Biochemist: The target is PraB, the protein activator of alkane oxidation from Rhodanobacteraceae.

Target sequence: MNAIKSLLLGSLVMAGTLGAPAAFATQWSVGGSTTGTSIIGPGPTSVSFLGIAYPCTSTFTVESVSGVAKVTAASFTGSSVCNAIHANNLPWAISAPTAVSGSTPTWTATVSGVSVVAAGIFTCSGTATIKVVGDDSVPTSTHVNLSGSLGVCTVNSGDLTTSPIVKGI

Starting binder: SKELEKKYKEMQKFKKKFVKILDKVDANKGKGTKEEKEADEEREKERKKFFKQFPNFEEEALRYKAEQKALNQ

Folding the sequences together gives this model.
């Protein structure tokens, strides 16, 4: 049984030797380790609900354990609307990274179970998309771009710097 | 639909009024004053009024959003 499985796996690896192992990022690395914590932001975000966009300054904590990442904290400032936003249903699961081909190291993922409540009234919930992008001018740096249709809300961000670096491996 | 669009605009008007209430709540937060209590009570009163007026708010807002997307295709 194990010998047959090993042969099949060996054949798949041989078939993909042209770059397949390097092309399949399946784990997150934070600060050079599959276990660690990164702070994302503070940085510009926009939360839109009922047709009106509210610029906020947002900060997120991402924890990885053995390459599996989640958002464990979120805070929002920048106006009375932003100050009244509270994250619920933490932690939010981050999917495994998907590498995007191109000259700049880039990974995409989804963040599921997202829930934020504005002023105890308006719940934005659902799945958001993130893009993690390497910085060619500072090769030890990455940023995150967030977007999503979260129920009645739409969220977007500018470049949210990671501290430390976050990447797929 | 014109009926859904009118209702969505009414929700937006409520939201603008509510932001002013949030400004008052934020200005008085953590002071333990009468003004803090009054702001919190006003926020809660307006929240309850919103859900009485729009008991299906999320469904209707989502439906309006979907209709606008379809019209722009």
């Amino acid at each position: 049984m194990n010998a047959i499985k090993s042969l099949l796996l060996g054949s798949l690896v041989m078939a993909g030797t042209l770059g397949a192992p390097a092309a399949f990022a399946t784990q997150w690395s934070v600060g050079g380790s599959t276990t660690g914590t990164s702070i994302i932001g503070p940085g510009p975000t926009s939360v839109s609900f009922l047709g009106i966009a509210y610029p906020c300054t947002s900060t997120f904590t991402v924890e990885s354990v053995s390459g599996v990442a989640k958002v464990t904290a979120a805070s929002f400032t920048g106006s009375s609307v932003c100050n009244a936003i509270h994250a619920n249903n933490l932690p939010w699961a981050i999917s495994a990274p998907t590498a995007v081909s191109g000259s700049t190291p880039t990974w995409t993922a989804t963040v599921s179970g997202v829930s934020v409540v504005a002023a105890g009234i308006f719940t934005c919930s659902g799945t958001a998309t993130i893009k993690v992008v390497g910085d060619d001018s500072v090769p030890t740096s990455t940023h995150v771009n967030l977007s999503g249709s979260l129920g009645v809300c739409t969220v977007n961000s500018g470049d949210l710097t990671t501290s430390p670096i976050v990447k797929g491996i | 639909s014109k009926e859904l669009e009118k209702k969505y605009k009414e929700m937006q008007k409520f939201k603008k009024k509510f932001v002013k209430i949030l400004d008052k709540v934020d200005a008085n937060k953590g002071k333990g004053t009468k003004e803090e209590k009054e702001a919190d009570e006003e926020r809660e009163k307006e929240r309850k009024k919103f859900f009485k007026q729009f008991p299906n708010f999320e469904e209707e807002a989502l439906r309006y959003k979907a209709e606008q997307k379809a019209l722009n295709q």

Structural biologist: All structures here are models, and the effects on binding are computed estimates that no experiment has tested.

Biochemist: What happens with D to L at position 23 and R to N at position 47 of the binder?

Structural biologist: That design is predicted to bind more weakly. The edits remove charges from helices 1 and 2, but neither sequence docks convincingly, so contacts cannot explain the difference. The starting binder remains the parent sequence.

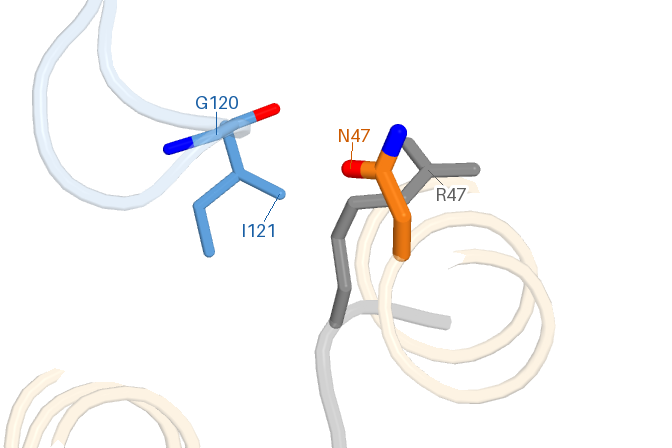
R to N at position 47 near target G120 and I121, with the old side chain gray, the new one orange and target residues blue. Throughout, dashed lines are the polar contacts of just the one model drawn; the text follows the consensus of the predictions, so the two can differ.

Biochemist: What about L to N at position 22 with L to M at position 62?

Structural biologist: The pair is predicted to destabilize the complex and is dropped. Helix 1 trades a hydrophobic side chain for a polar one, and helix 3 gets a more flexible one. With the docking still uncertain, I cannot blame either.

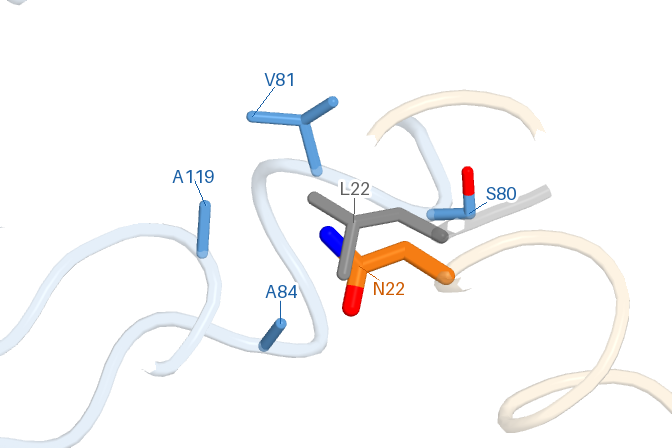
L to N at position 22, with target S80, V81, A84 and A119.

Biochemist: And F to Y at position 18?

Structural biologist: This design is predicted to bind more tightly and becomes the parent sequence. A credible binding mode now appears, with Y18 on helix 1 lying against target A119 and I121 and hydrogen bonding to the A119 backbone. Tyrosine keeps the ring and adds a hydroxyl, which plausibly fixes its position on this hydrophobic loop.

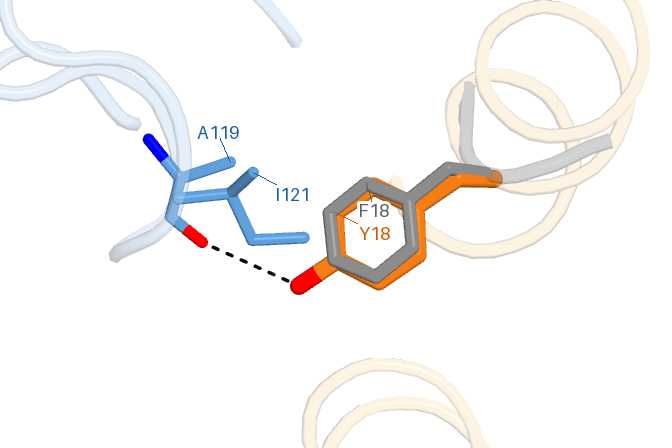
F to Y at position 18, with target A119 and I121.

Biochemist: How does it fare with K to Q at position 48 and K to R at position 65?

Structural biologist: Together they are predicted to stabilize the complex greatly, and both carry forward. Position 48, on helix 2, has no lasting contact either way. On helix 3, K65 hydrogen bonds to the backbone of target G151, while R65 reaches that of V152 too, as suits a guanidinium group with several donors. Binder R47 also gains a bond to the target's G120 backbone, and binder F57 meets target I121. The arginine is a tempting explanation, but neither edit is tested alone.

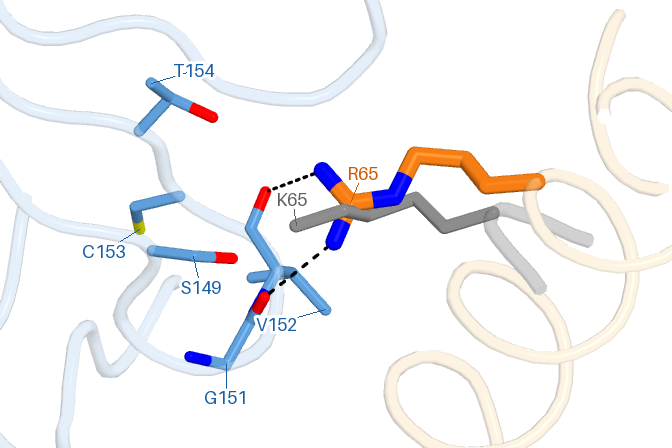
K to R at position 65, with target S149, G151, V152, C153 and T154.

Biochemist: What does L to M at position 22 do?

Structural biologist: The design is predicted to bind far more weakly, so leucine stays. L22 rests on target V81, A84 and A119, whereas with methionine the binder has no well-defined placement. Both are hydrophobic, which suggests that leucine's compact, branched shape matters here.

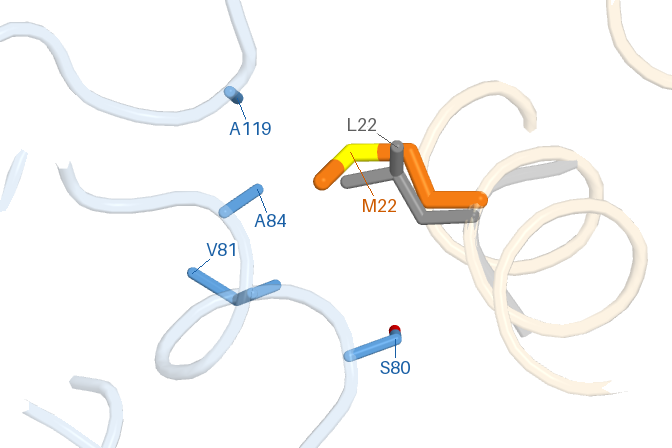
L to M at position 22, with target S80, V81, A84 and A119.

Biochemist: And L to A at position 62?

Structural biologist: That is predicted to destabilize the complex severely, and we keep the parent sequence. L62 covers target G151 and V152, while alanine only grazes V152. Binder E58 loses V152 as well, although binder K15 picks up target Y54. A methyl group is probably too short to hold helix 3 against this loop.

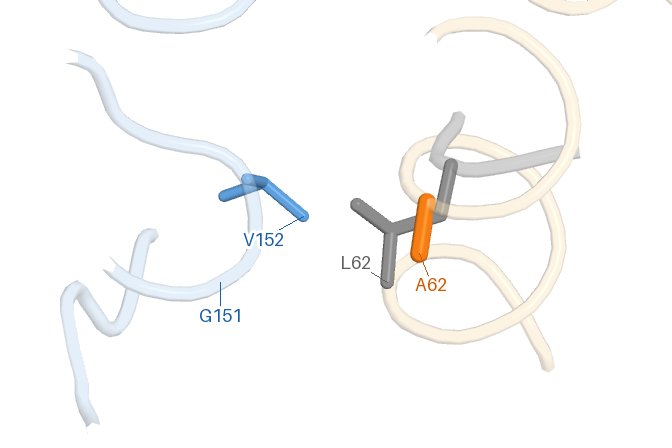
L to A at position 62, with target G151 and V152.

Biochemist: What comes of K to F at position 15?

Structural biologist: Much tighter binding is predicted, making this the new parent sequence. K15, on helix 1, hydrogen bonds to the backbone of target F49 and L50 and leans on those residues and I52. Phenylalanine gives up the bonds and nestles among target L50, Y54, A119 and F122, a nonpolar group that likely suits a ring better than a charge. Nearby, binder Y8 gains a bond to the target's L50 backbone, and binder Q12 and K16 reach target I52. The gain comes despite binder R47, F50 and R65 losing their links to target I121, F122 and the V152 backbone, respectively.

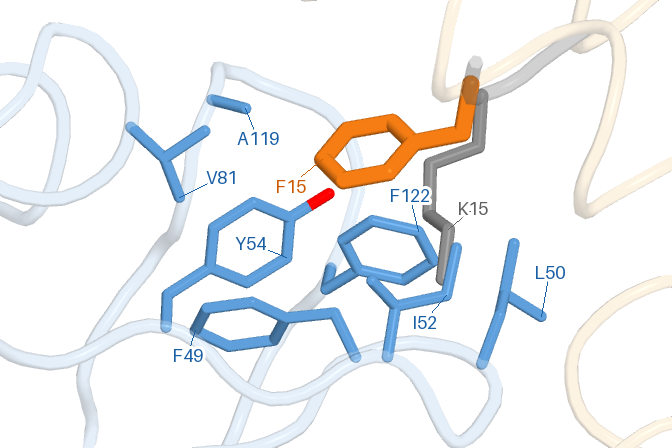
K to F at position 15, with target F49, L50, I52, Y54, V81, A119 and F122.

Biochemist: How about F to L at position 57?

Structural biologist: Weaker binding is predicted, so phenylalanine stays. From helix 3, F57 spans target I121 and F122, but leucine reaches only F122. Binder F15 also shifts from target L50 to F49. The broader ring seems better able to cover the two hydrophobic neighbors.

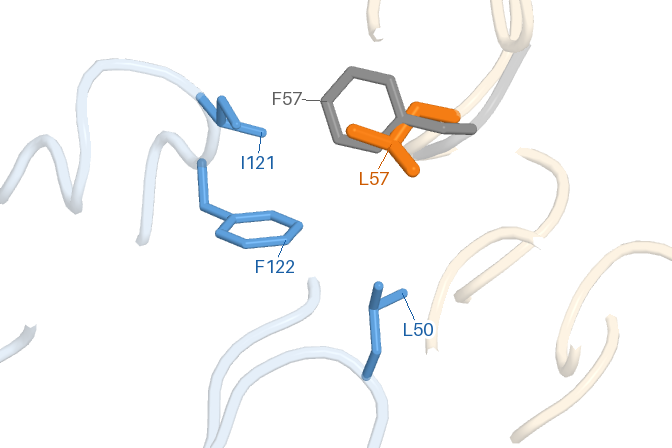
F to L at position 57, with target L50, I121 and F122.

Biochemist: What about M to N at position 11 with D to K at position 23?

Structural biologist: These helix 1 edits are predicted to destabilize the complex strongly and are discarded. N11 still touches target L50, but puts a polar amide where methionine offers a nonpolar surface. K23 rests against target S80 without the hydrogen bond D23 makes, and binder D26 takes that bond over. Binder L22 gains target A84 and A119, while binder F57 loses target I121 and binder E58 loses target V152. Either edit could be responsible.

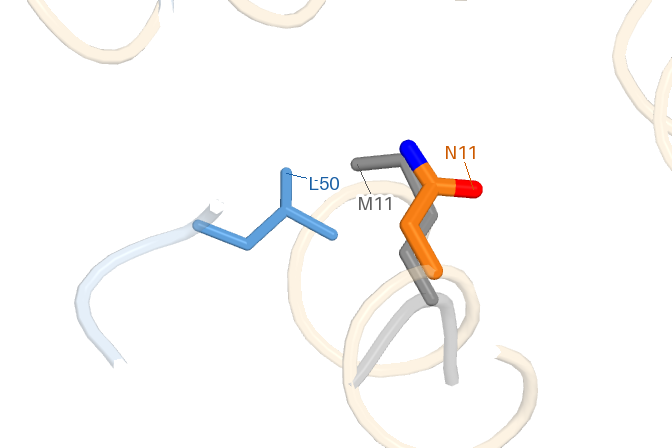
M to N at position 11, with target L50.

Biochemist: And Q to N at position 12 with F to H at position 51?

Structural biologist: The design is predicted to bind more weakly, leaving the parent sequence unchanged. On helix 1, the shorter N12 keeps the hydrogen bond to the target's L50 backbone and the contact with I52, but stops packing against L50. On helix 2, F51 sits on target I121, which the more polar histidine only brushes, and binder R47 loses its bond to target G120. Both edits reduce packing, so both may contribute.

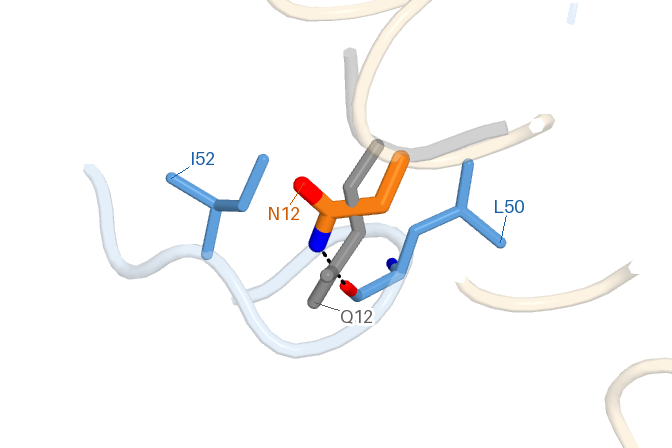
Q to N at position 12, with target L50 and I52.

Biochemist: What does L to K at position 22 give?

Structural biologist: It gives a design predicted to bind much more weakly, which we set aside. In this parent sequence L22 lies against target S80 and V81. Lysine leaves both and just skims A84, and a new contact between binder F15 and target F49 does not compensate. As with methionine, a long, flexible chain appears to replace leucine poorly, and the charge may add to the cost.

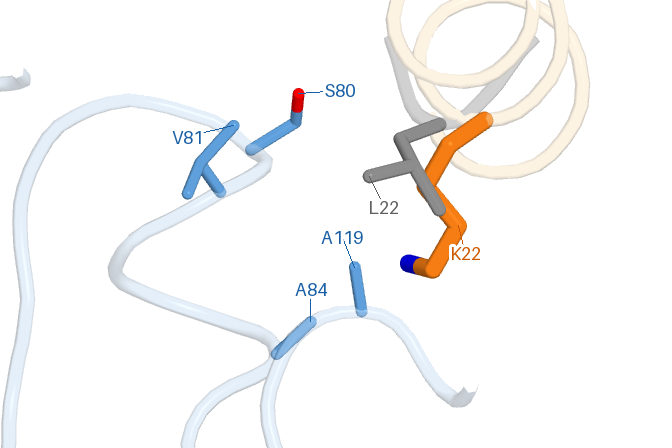
L to K at position 22, with target S80, V81, A84 and A119.

Biochemist: And Y to M at position 18?

Structural biologist: The edit is predicted to destabilize the complex, so tyrosine is retained. Methionine cannot make the bond to the target's A119 backbone, loses the packing there and hardly reaches I121. Binder F15 also comes away from target L50 and A119, though binder L22 gains target A84. Tyrosine may therefore help seat F15 as well as making its own contacts.

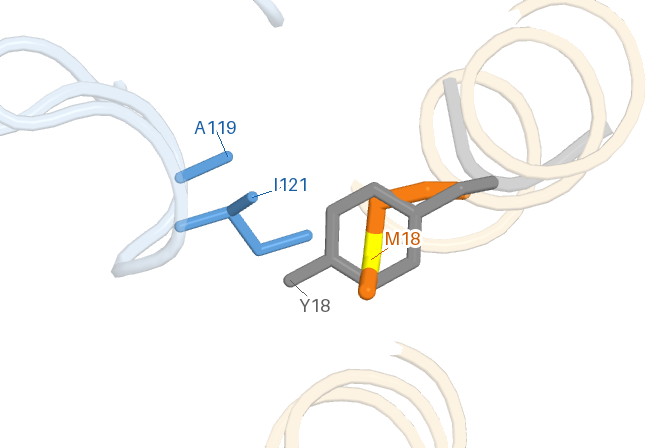
Y to M at position 18, with target A119 and I121.

Biochemist: How do D to P at position 23 and D to N at position 26 fare?

Structural biologist: The prediction is for weaker binding, and neither carries forward. P23 touches target S80 without the aspartate's hydrogen bond, and proline may strain helix 1. N26 bonds to the target's S80 backbone, giving up the bond D26 makes to N83. Binder F15 and L22 gain contacts, but binder R47, F57 and E58 let go of target G120, I121 and V152, respectively. I cannot separate the two edits' effects.

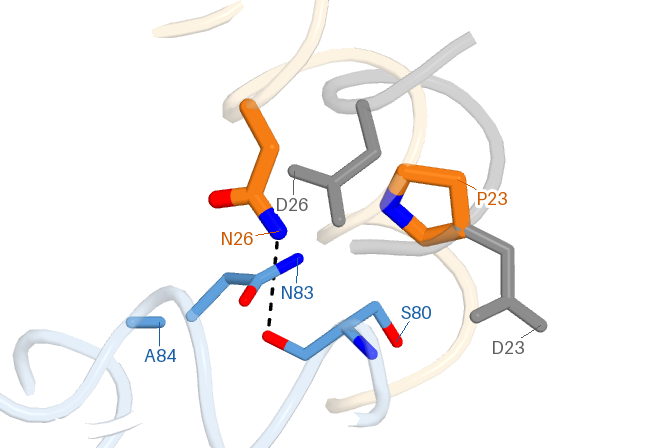
D to N at position 26 and D to P at position 23, with target S80, N83 and A84.

Biochemist: What about K to N at position 16 with D to E at position 23?

Structural biologist: Predicted binding is essentially unchanged, and the parent sequence stands. K16 lies against target I52, whereas N16 only skirts I52 and Y54. E23 touches target S80 without hydrogen bonding, but binder D26 supplies that bond and binder L22 gains target A84. These helix 1 positions seem to allow some variation, unless the effects cancel.

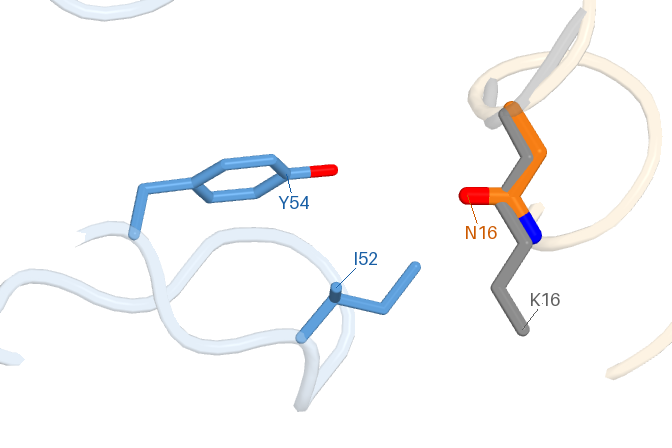
K to N at position 16, with target I52 and Y54.

Biochemist: And Y to T at position 18?

Structural biologist: That is predicted to destabilize the complex markedly, so we keep Y18. Threonine still meets target I121 but loses both the packing and the bond at A119. Binder R47 loses target G120 and binder F57 loses target I121, despite added contacts for binder F15 and L22. Considering phenylalanine and methionine too, I infer that this site favors a hydroxyl held out on a large ring.

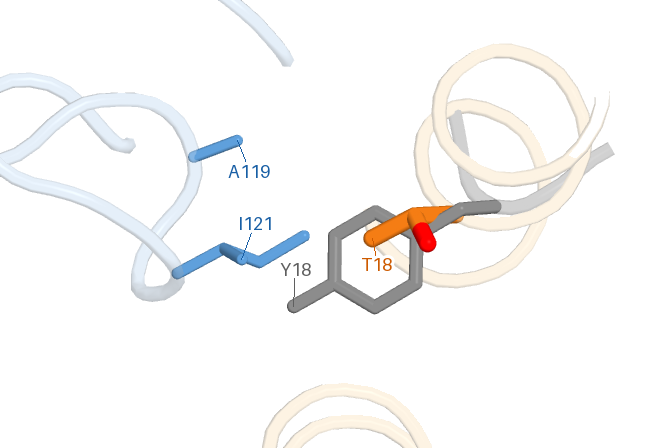
Y to T at position 18, with target A119 and I121.

Biochemist: What happens with V to N at position 19 and E to I at position 58?

Structural biologist: Far weaker binding is predicted, and the pair is dropped. In the parent sequence, V19 on helix 1 meets target V81, and E58 on helix 3 lies against target V152. The edited binder no longer docks reliably. A polar group beside V81 could be costly, as could a beta-branched side chain at 58, but the models do not distinguish them.

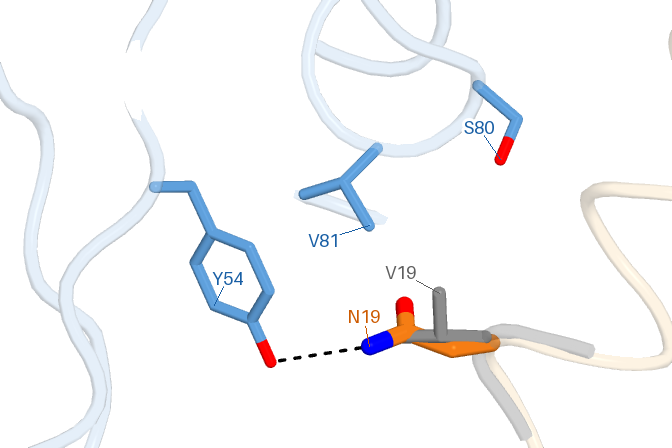
V to N at position 19, with target Y54, S80 and V81.

Biochemist: Which design is best overall?

Structural biologist: It combines K to F at position 15, F to Y at position 18, K to Q at position 48 and K to R at position 65. It has a confidently modeled interface and is predicted to bind far more tightly than the starting binder.

Final sequence: SKELEKKYKEMQKFFKKYVKILDKVDANKGKGTKEEKEADEEREKERQKFFKQFPNFEEEALRYRAEQKALNQ

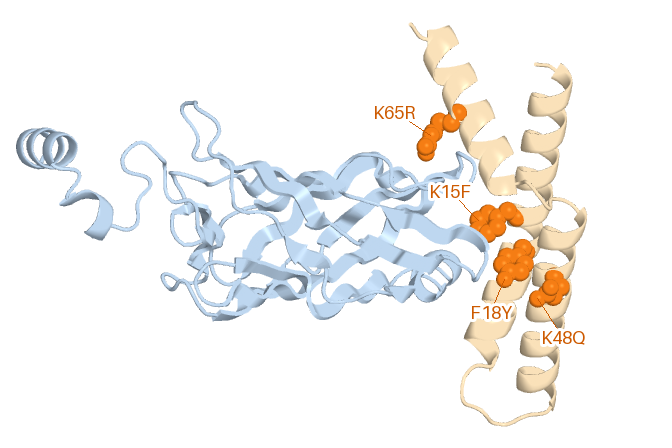
The whole final complex, with the target pale blue, the binder pale orange and side chains that differ from the start as orange spheres.

Biochemist: So what does this target want from a binder?

Structural biologist: The predictions favor close hydrophobic packing, supported by hydrogen bonds to the target's backbone. Helix 1 carries much of the interface. It does best with phenylalanine at 15 among target L50, Y54, A119 and F122, tyrosine at 18 bonding to the target's A119 backbone, and leucine at 22 against target V81. On helix 3, the models prefer phenylalanine at 57 across target I121 and F122, and leucine at 62 against target V152.

The evidence is less direct elsewhere. Binder M11, V19, F50 and F51 add nonpolar contacts. Binder Y8, Q12, R47 and R65 bond to the target's backbone, while binder D23 and D26 bond to target S80 and N83. Positions 16 and 23 tolerate at least one paired change.

The predictions argue against lysine at 15, long flexible side chains at 22, and smaller ones at 18, 57 or 62. Polar replacements at 11, 19 and 51 and proline at 23 also warrant caution, though each appears only alongside another edit.